The target was the (+)RNA virus helicase C-terminal domain of replicase polyprotein 1ab from human coronavirus HKU1.

Target sequence: GNCYRCPKEIVETVSALVYDNKLKAKNDNSSLCFKVYFKGQTTHESSSAVNIQQIYLISKFLKANPVWNSAVFISPYNSQNYVAKRILGVQTQTVDSAQGSEYDYVIYSQTAETAHSINVNRFNVAITRAKKGIFCVMSNMQLFESLNFITLPLDKIQNQTLSRLHCTTN

Starting minibinder sequence: MSRILKEFKKEFKKYFKENGISTKAFEYFFPDDDEDEESIKLFFKAIKHPEDREAFIELLQLKEED

Structure prediction before any mutation:
């Protein structure tokens, strides 16, 4: 039951990307679904990658939104997850290890713009893990635009002037 | 303990000093008994870039404020 419990914004995104708009949300959960386009700088080695700029941006988001400290950080890259876990103190999962699990809050760090990280099926697995809210820091503009999410102001995150974010749902 | 992690820190000691990166703060985040050598190596590769180095230094400052 992946789409029954997902926020409607996630269901709408997945429906458009892979299900020809046939998948419908069964609840009216208006949830904390946020996105930002922020490529940062990717450093590659072999089949892995690190993007410290995305980790730094996420640290500022967490400072403004401490309820998200319980979030699971998901990156397609083992090294990004490792570095994020050490520096931010968050739980981490790869896309593969998160499959079949659900979390109240997810922070997605796309990290890089490779065939691995822009794969639509893998992207859909990552974002459907969230039940209450998700914050996506995106490297790829096309997938960023596909998210039916609220775009956060990058400069307010970077300058630590972002107001606390919450959903007004039941 | 990871002798490989200590070797990486020794190799980059001059780099840390020149770029204002504290080896104590690094050891706090990446203890010597950490065994993910490839991720640590990739992190070191990343902080050779000035923008990533600056972000890491600011991450240290944010942690210190907490």
């Amino acid at each position: 039951g992946n789409c029954y419990r997902c926020p409607k914004e996630i269901v709408e995104t997945v429906s458009a990307l892979v299900y020809d708009n046939k998948l419908k949300a069964k609840n009216d959960n208006s949830s904390l679904c946020f996105k930002v386009y922020f490529k940062g700088q990717t450093t590659h080695e072999s089949s892995s990658a690190v993007n410290i700029q995305q980790i730094y941006l996420i640290s500022k988001f967490l400072k403004a939104n401490p309820v998200w400290n319980s979030a699971v950080f998901i990156s397609p890259y083992n090294s990004q997850n490792y570095v994020a876990k050490r520096i931010l103190g968050v739980q981490t999962q790869t896309v593969d290890s998160a499959q079949g699990s659900e979390y109240d809050y997810v922070i997605y760090s796309q990290t890089a713009e490779t065939a691995h990280s822009i794969n639509v099926n893998r992207f859909n697995v990552a974002i459907t893990r969230a039940k209450k809210g998700i914050f996506c820091v995106m490297s790829n503009m096309q997938l960023f635009e596909s998210l039916n999410f609220i775009t956060l102001p990058l400069d307010k995150i970077q300058n630590q002037t972002l107001s606390r974010l919450h959903c007004t749902t039941n | 303990m990871s002798r490989i992690l200590k070797e990486f820190k020794k190799e980059f000691k001059k780099y840390f000093k020149e770029n204002g990166i504290s080896t104590k703060a690094f050891e706090y985040f990446f203890p010597d008994d950490d065994e993910d050598e490839e991720s640590i190596k990739l992190f070191f590769k990343a902080i050779k870039h000035p923008e990533d180095r600056e972000a890491f230094i600011e991450l240290l400052q944010l942690k210190e404020e907490d």

All structures and binding effects described here were computed, not measured.

## Trial 1: positions 30, 42 and 62

According to the model, F30→Q + L42→D + L62→Y likely weakened binding greatly. No reliable pose emerged. In the starting binder, loop residue F30 had rested against target Y82 and R86, L62 against target K60 and K63, and L42 against target T43, H44, E45, S48, A49 and V50. Burying a charge at 42 could have been costly, but no replacement was isolated.

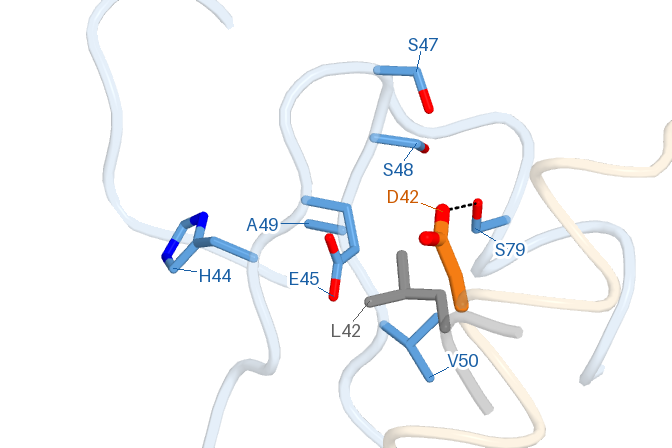
L42→D near target E45, S48 and V50, with the old side chain gray, the new one orange and target residues blue. Here and below, any dashes link polar atoms that lie close in one sampled model; the text follows the consensus of the predictions, so the two can differ.

## Trial 2: positions 36, 42 and 59

With D36→W + L42→Y + L59→F, much predicted affinity was lost. Binder D36 had touched target Y82, and binder L59 had lain against target Y56 and I87. Larger aromatic side chains may have crowded the interface, though the model could not place the variant well enough to show where.

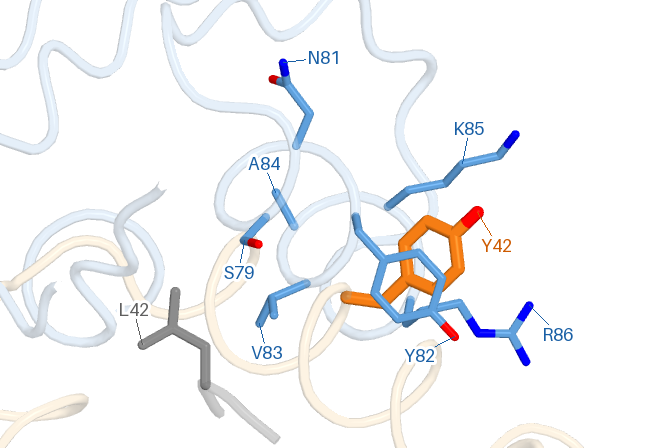
L42→Y, with the variant laid onto the earlier design's pose, shown with target S79, Y82 and R86.

## Trial 3: positions 29, 30 and 42

Set against the starting design, F29→I + F30→I + L42→H was far inferior in predicted binding. Binder F29 had touched target I87 and hydrogen-bonded through its backbone to target R86. Isoleucine kept positions 29 and 30 nonpolar but removed their flat rings, while histidine made 42 more polar. The pose was too uncertain to separate these effects.

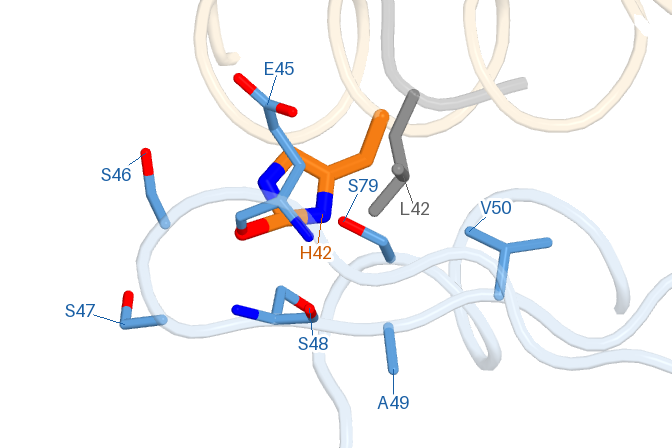
L42→H near target E45, S48, A49 and V50.

## Trial 4: positions 43, 45 and 58

The model indicated that F43→Y + K45→N + E58→F likely diminished binding. In the binder's third helix, Y43 kept the contacts with target I52 and V83 and added I87. Binder K45 had formed a salt bridge with target E45 and a hydrogen bond to the H44 backbone, and the shorter, neutral asparagine made neither. Binder F58 still touched target Y56 but lacked glutamate's hydrogen bond to it. These polar losses plausibly contributed.

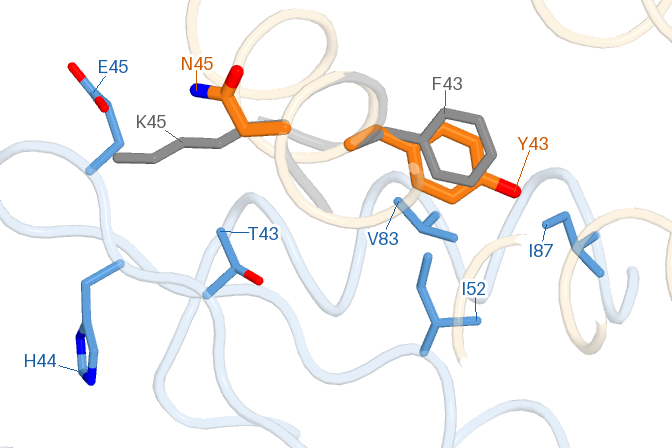
F43→Y and K45→N with target H44, E45, I52 and V83.

## Trial 5: positions 31, 39 and 52

As a result of P31→G + S39→T + D52→L, predicted affinity fell sharply. Glycine gave up the proline's contact with target R86 and probably loosened the binder loop. Binder T39 kept serine's hydrogen bond to target S79. In the fourth helix, L52 touched target Q41 and Q53 but could not hydrogen-bond to them as aspartate had.

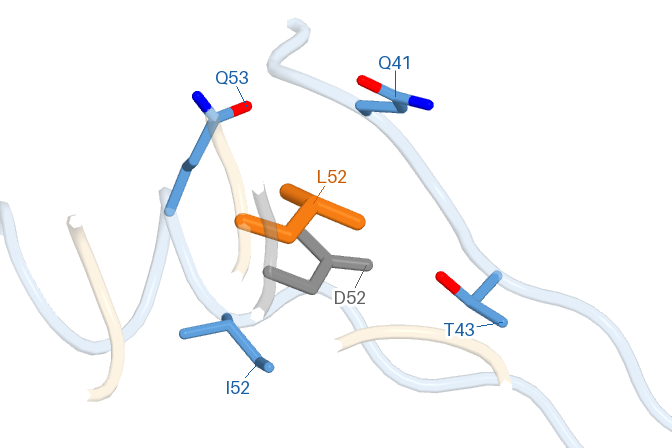
D52→L near target Q41, I52 and Q53.

## Trial 6: position 52

The variant with only D52→L was inferior to the starting design in modelled binding. Besides aspartate's hydrogen bonds, it lost binder H49's contact with target Q41 and binder E51's backbone bond to target Q53. Leucine apparently did not compensate for this polar network. The steeper fall in trial 5 suggested that its other replacements had added a cost.

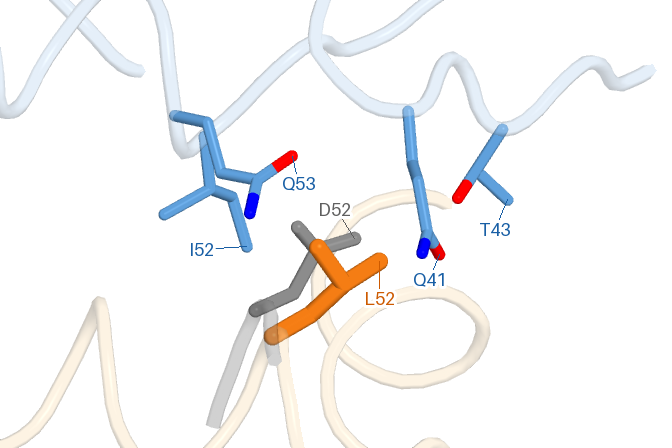
D52→L with target Q41, T43, I52 and Q53.

## Trial 7: positions 28, 49 and 52

From what the model showed, Y28→E + H49→D + D52→L likely enhanced binding. Binder L52 again lay against target Q41 and Q53, but loop residue D49 now hydrogen-bonded to Q41, which histidine had merely touched. Binder Y28 had only grazed target R86, and E28 held no lasting contact.

Since D52→L alone had been unfavorable, the gain depended on one or both of its companions. Possibly D49 took over the bond to Q41, making leucine acceptable nearby. All three replacements were carried forward as the best design so far.

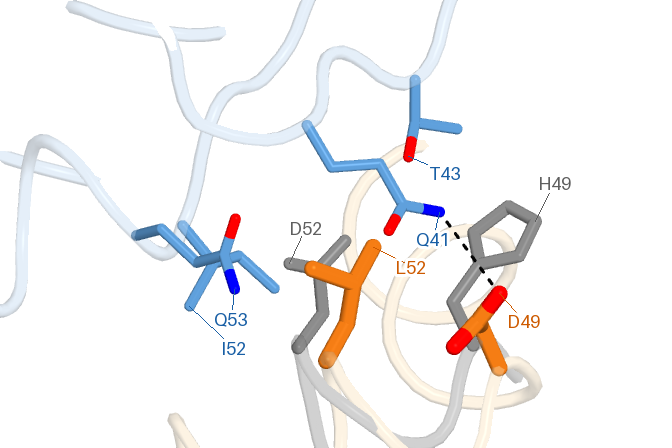
D52→L and H49→D near target Q41 and Q53.

## Trial 8: position 39

With S39→T, predicted affinity dropped. Threonine preserved serine's hydrogen bond to target S79 and its packing against S79 and Y82. Elsewhere, binder A46 left target I52, while binder F29 and E38 gained contacts. The extra methyl group may have shifted the third helix, but the contacts gave no clear explanation.

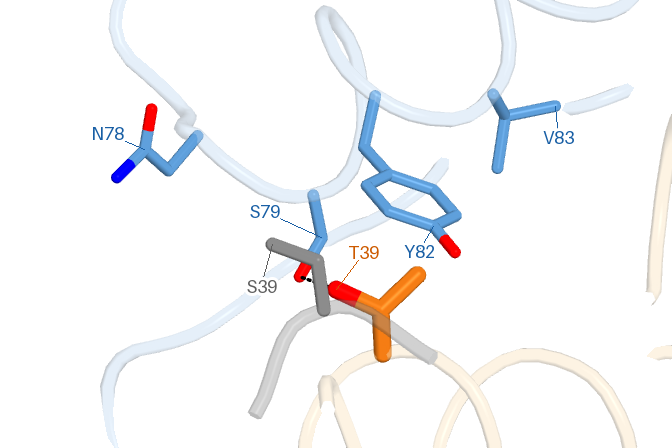
S39→T near target S79 and Y82.

## Trial 9: positions 34, 42 and 52

Compared with the best design so far, D34→E + L42→F + L52→Y was far inferior in predicted binding. Binder F42 kept leucine's neighbors, and Y52 added hydrogen bonds to the target backbone at Q41 and V50 through I52. However, binder E34 lost aspartate's hydrogen bond to target Y82 and salt bridge with R86. The bonds from binder S39 to target S79 and from binder K45 to target H44 also disappeared. The larger rings may have displaced the third helix.

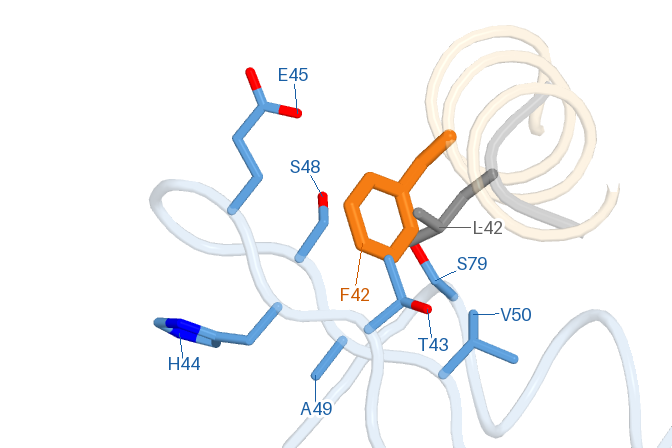
L42→F with target T43, E45, S48 and V50.

## Trial 10: position 42

The model suggested that L42→H alone greatly diminished binding. Leucine had spread across the target's strands from T43 to V50, whereas histidine touched only S48. Binder S39 also parted from target S79, and binder K45 from target T43. Leucine's nonpolar, branched shape therefore seemed to seat the whole helix, consistent with the results of every earlier variant at 42.

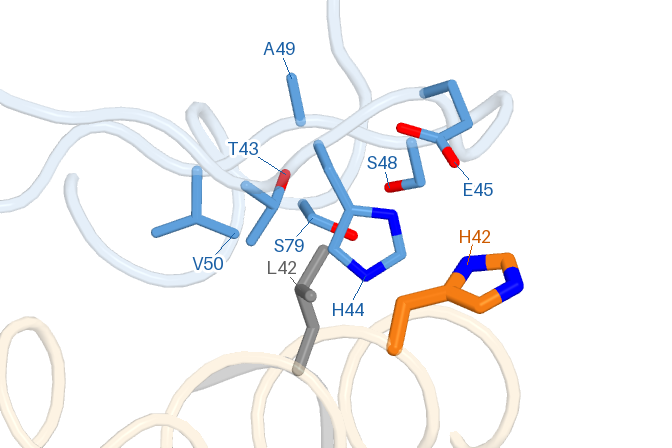
L42→H with target T43, S48, V50 and S79.

## Trial 11: position 46

As a result of A46→I, much predicted affinity was lost. Isoleucine kept alanine's contacts with target T43 and I52 and added V50, but binder F43 separated from target I52, and binder S39 no longer packed against target S79. One turn from L42, there was probably room for only a small side chain.

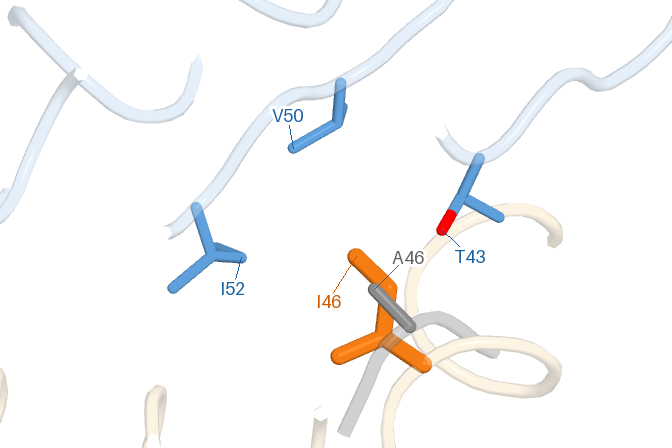
A46→I near target T43, V50 and I52.

## Trial 12: position 31

The P31→W variant was inferior to the best design so far in computed binding. Proline had rested against target R86, and tryptophan found no stable partner despite its size. Glycine had lost the same contact, suggesting that proline's rigid ring held this loop in a useful shape.

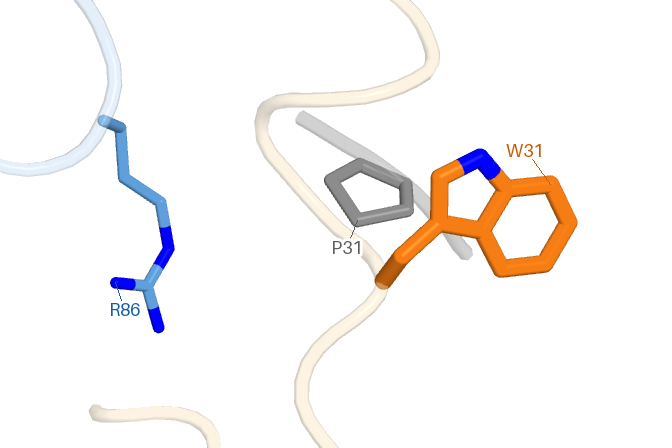
P31→W with target R86.

## Trial 13: position 59

By the model's account, L59→V likely reduced binding. Valine in the binder's fourth helix still touched target Y56 and I87 and picked up target S59, but it no longer reached target I55. The shorter side chain probably filled this hydrophobic patch less well, and valine is also less suited to helices.

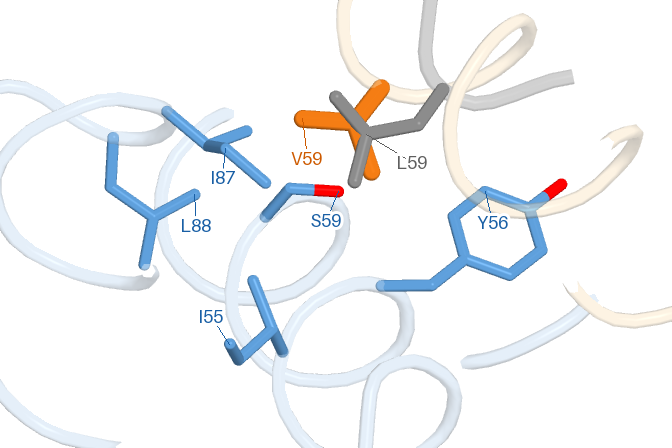
L59→V near target I55, Y56, S59 and I87.

## Trial 14: positions 8, 39 and 42

With F8→Y + S39→T + L42→H, predicted affinity fell steeply, and no dependable pose was found. Binder F8, in the first helix, had made no lasting target contact. The other two replacements had each been unfavorable alone and could account for the result, leaving the effect of Y8 unknown.

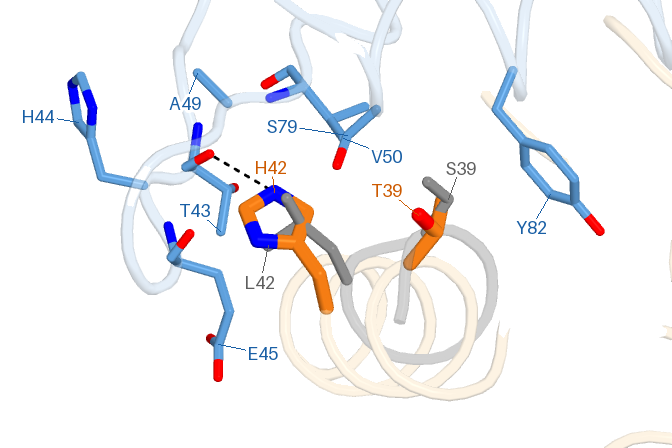
L42→H and S39→T with target E45, V50, S79 and Y82.

## Trial 15: position 55

Set against the best design so far, A55→I was superior in predicted binding. Alanine in the binder's fourth helix had scarcely reached target Q53 and Y56. Isoleucine packed against both and extended to target L165, apparently filling vacant space with nonpolar surface. Binder F43 also gained contact with target I87, although binder D34 lost its salt bridge with target R86. The replacement was carried forward.

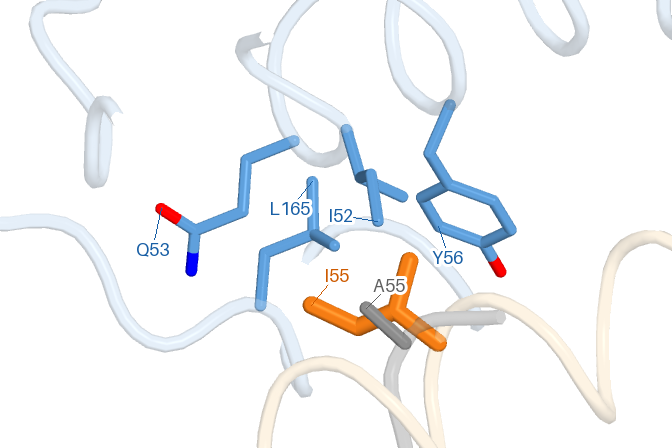
A55→I near target Q53, Y56 and L165.

## Trial 16: positions 34, 35 and 62

The model indicated that D34→E + E35→L + L62→E likely diminished binding. In the binder loop, E34 restored the salt bridge with target R86 and made a backbone hydrogen bond to target Y82, which L35 only brushed. Binder E62 traded leucine's packing against target Y56 and K60 for a salt bridge with K60. Binder F30 and F43 left target I87, and binder E65 lost its salt bridge with target K63. The new, probably exposed ion pairs apparently did not repay these losses.

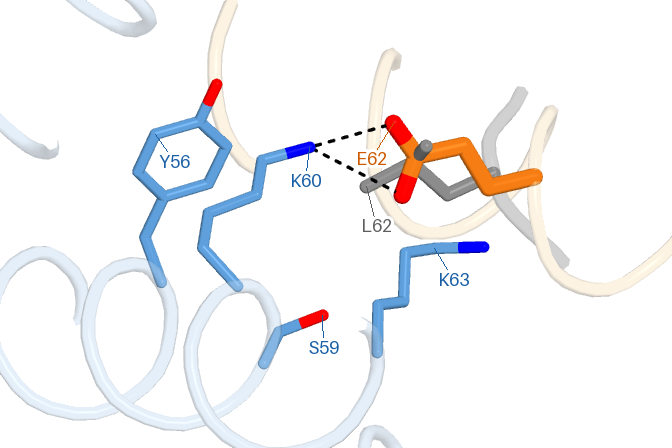
L62→E near target Y56, K60 and K63.

## Trial 17: position 39

When S39→T was made in the design carrying A55→I, predicted affinity dropped. Threonine again kept serine's contacts with target S79 and Y82, and binder E38 again bonded to target S48. This time binder F30 and F43 lost target I87, and binder E65 lost target K63. The repeated result suggested little tolerance for a branched side chain here.

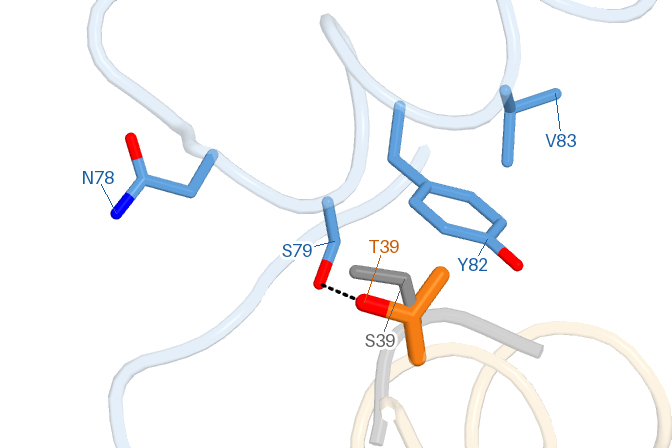
S39→T with target N78, S79, Y82 and V83.

## Trial 18: positions 21, 38 and 62

Compared with the best design so far, I21→L + E38→K + L62→E was inferior in modelled binding. Binder positions 21 and 38 had no persistent target contact before or after. Binder E62 formed salt bridges with target K60 and K63, but leucine's packing against target Y56 was gone, as were binder F30's and F43's contacts with target I87. This echoed trial 16 and pointed toward a preference for leucine, although L62→E was never isolated.

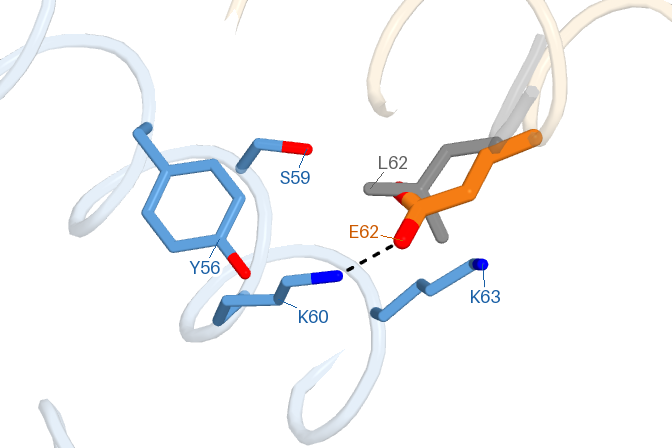
L62→E with target Y56, S59, K60 and K63.

## The best design and what the target favored

The best design came from trial 15. It carried Y28→E + H49→D + D52→L + A55→I, had a confidently modelled interface and was predicted to bind better than the starting design.

Final sequence: MSRILKEFKKEFKKYFKENGISTKAFEEFFPDDDEDEESIKLFFKAIKDPELREIFIELLQLKEED

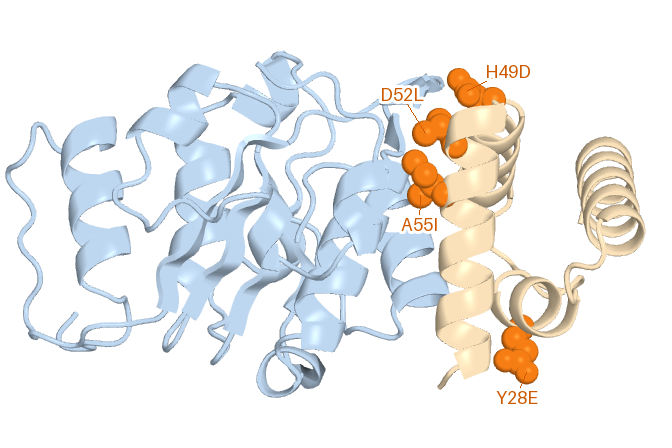
The final complex, with the target pale blue, the binder pale orange and the side chains that differ from the start as orange spheres.

The predictions favored a closely fitting third helix in the binder, with leucine at 42 against the target's strands, alanine at 46 beside target T43 and serine at 39 bonded to target S79. Binder F43 against target I52, V83 and I87, and binder K45 paired with target E45, also carried the interface, though neither was tested alone.

Along the binder's fourth helix, they favored substantial aliphatic side chains: isoleucine at 55 reaching target Y56 and L165, leucine at 59 against target Y56 and I87 and, less certainly, leucine at 62. Leucine at 52 was favored only alongside E28 and D49, the latter providing a hydrogen bond to target Q41. Near target R86, the binder kept P31, F29 and F30, and in the final model the backbones of E28 and F29 bonded to that arginine.

The predictions argued against polar or aromatic replacements at binder position 42, added bulk at 39 or 46, shortening 59 and removing the proline at 31. Variants that traded nonpolar packing for salt bridges also fared worse. A larger side chain helped where there seemed to be space to fill, as at 55, but extra contacts alone did not mean stronger predicted binding.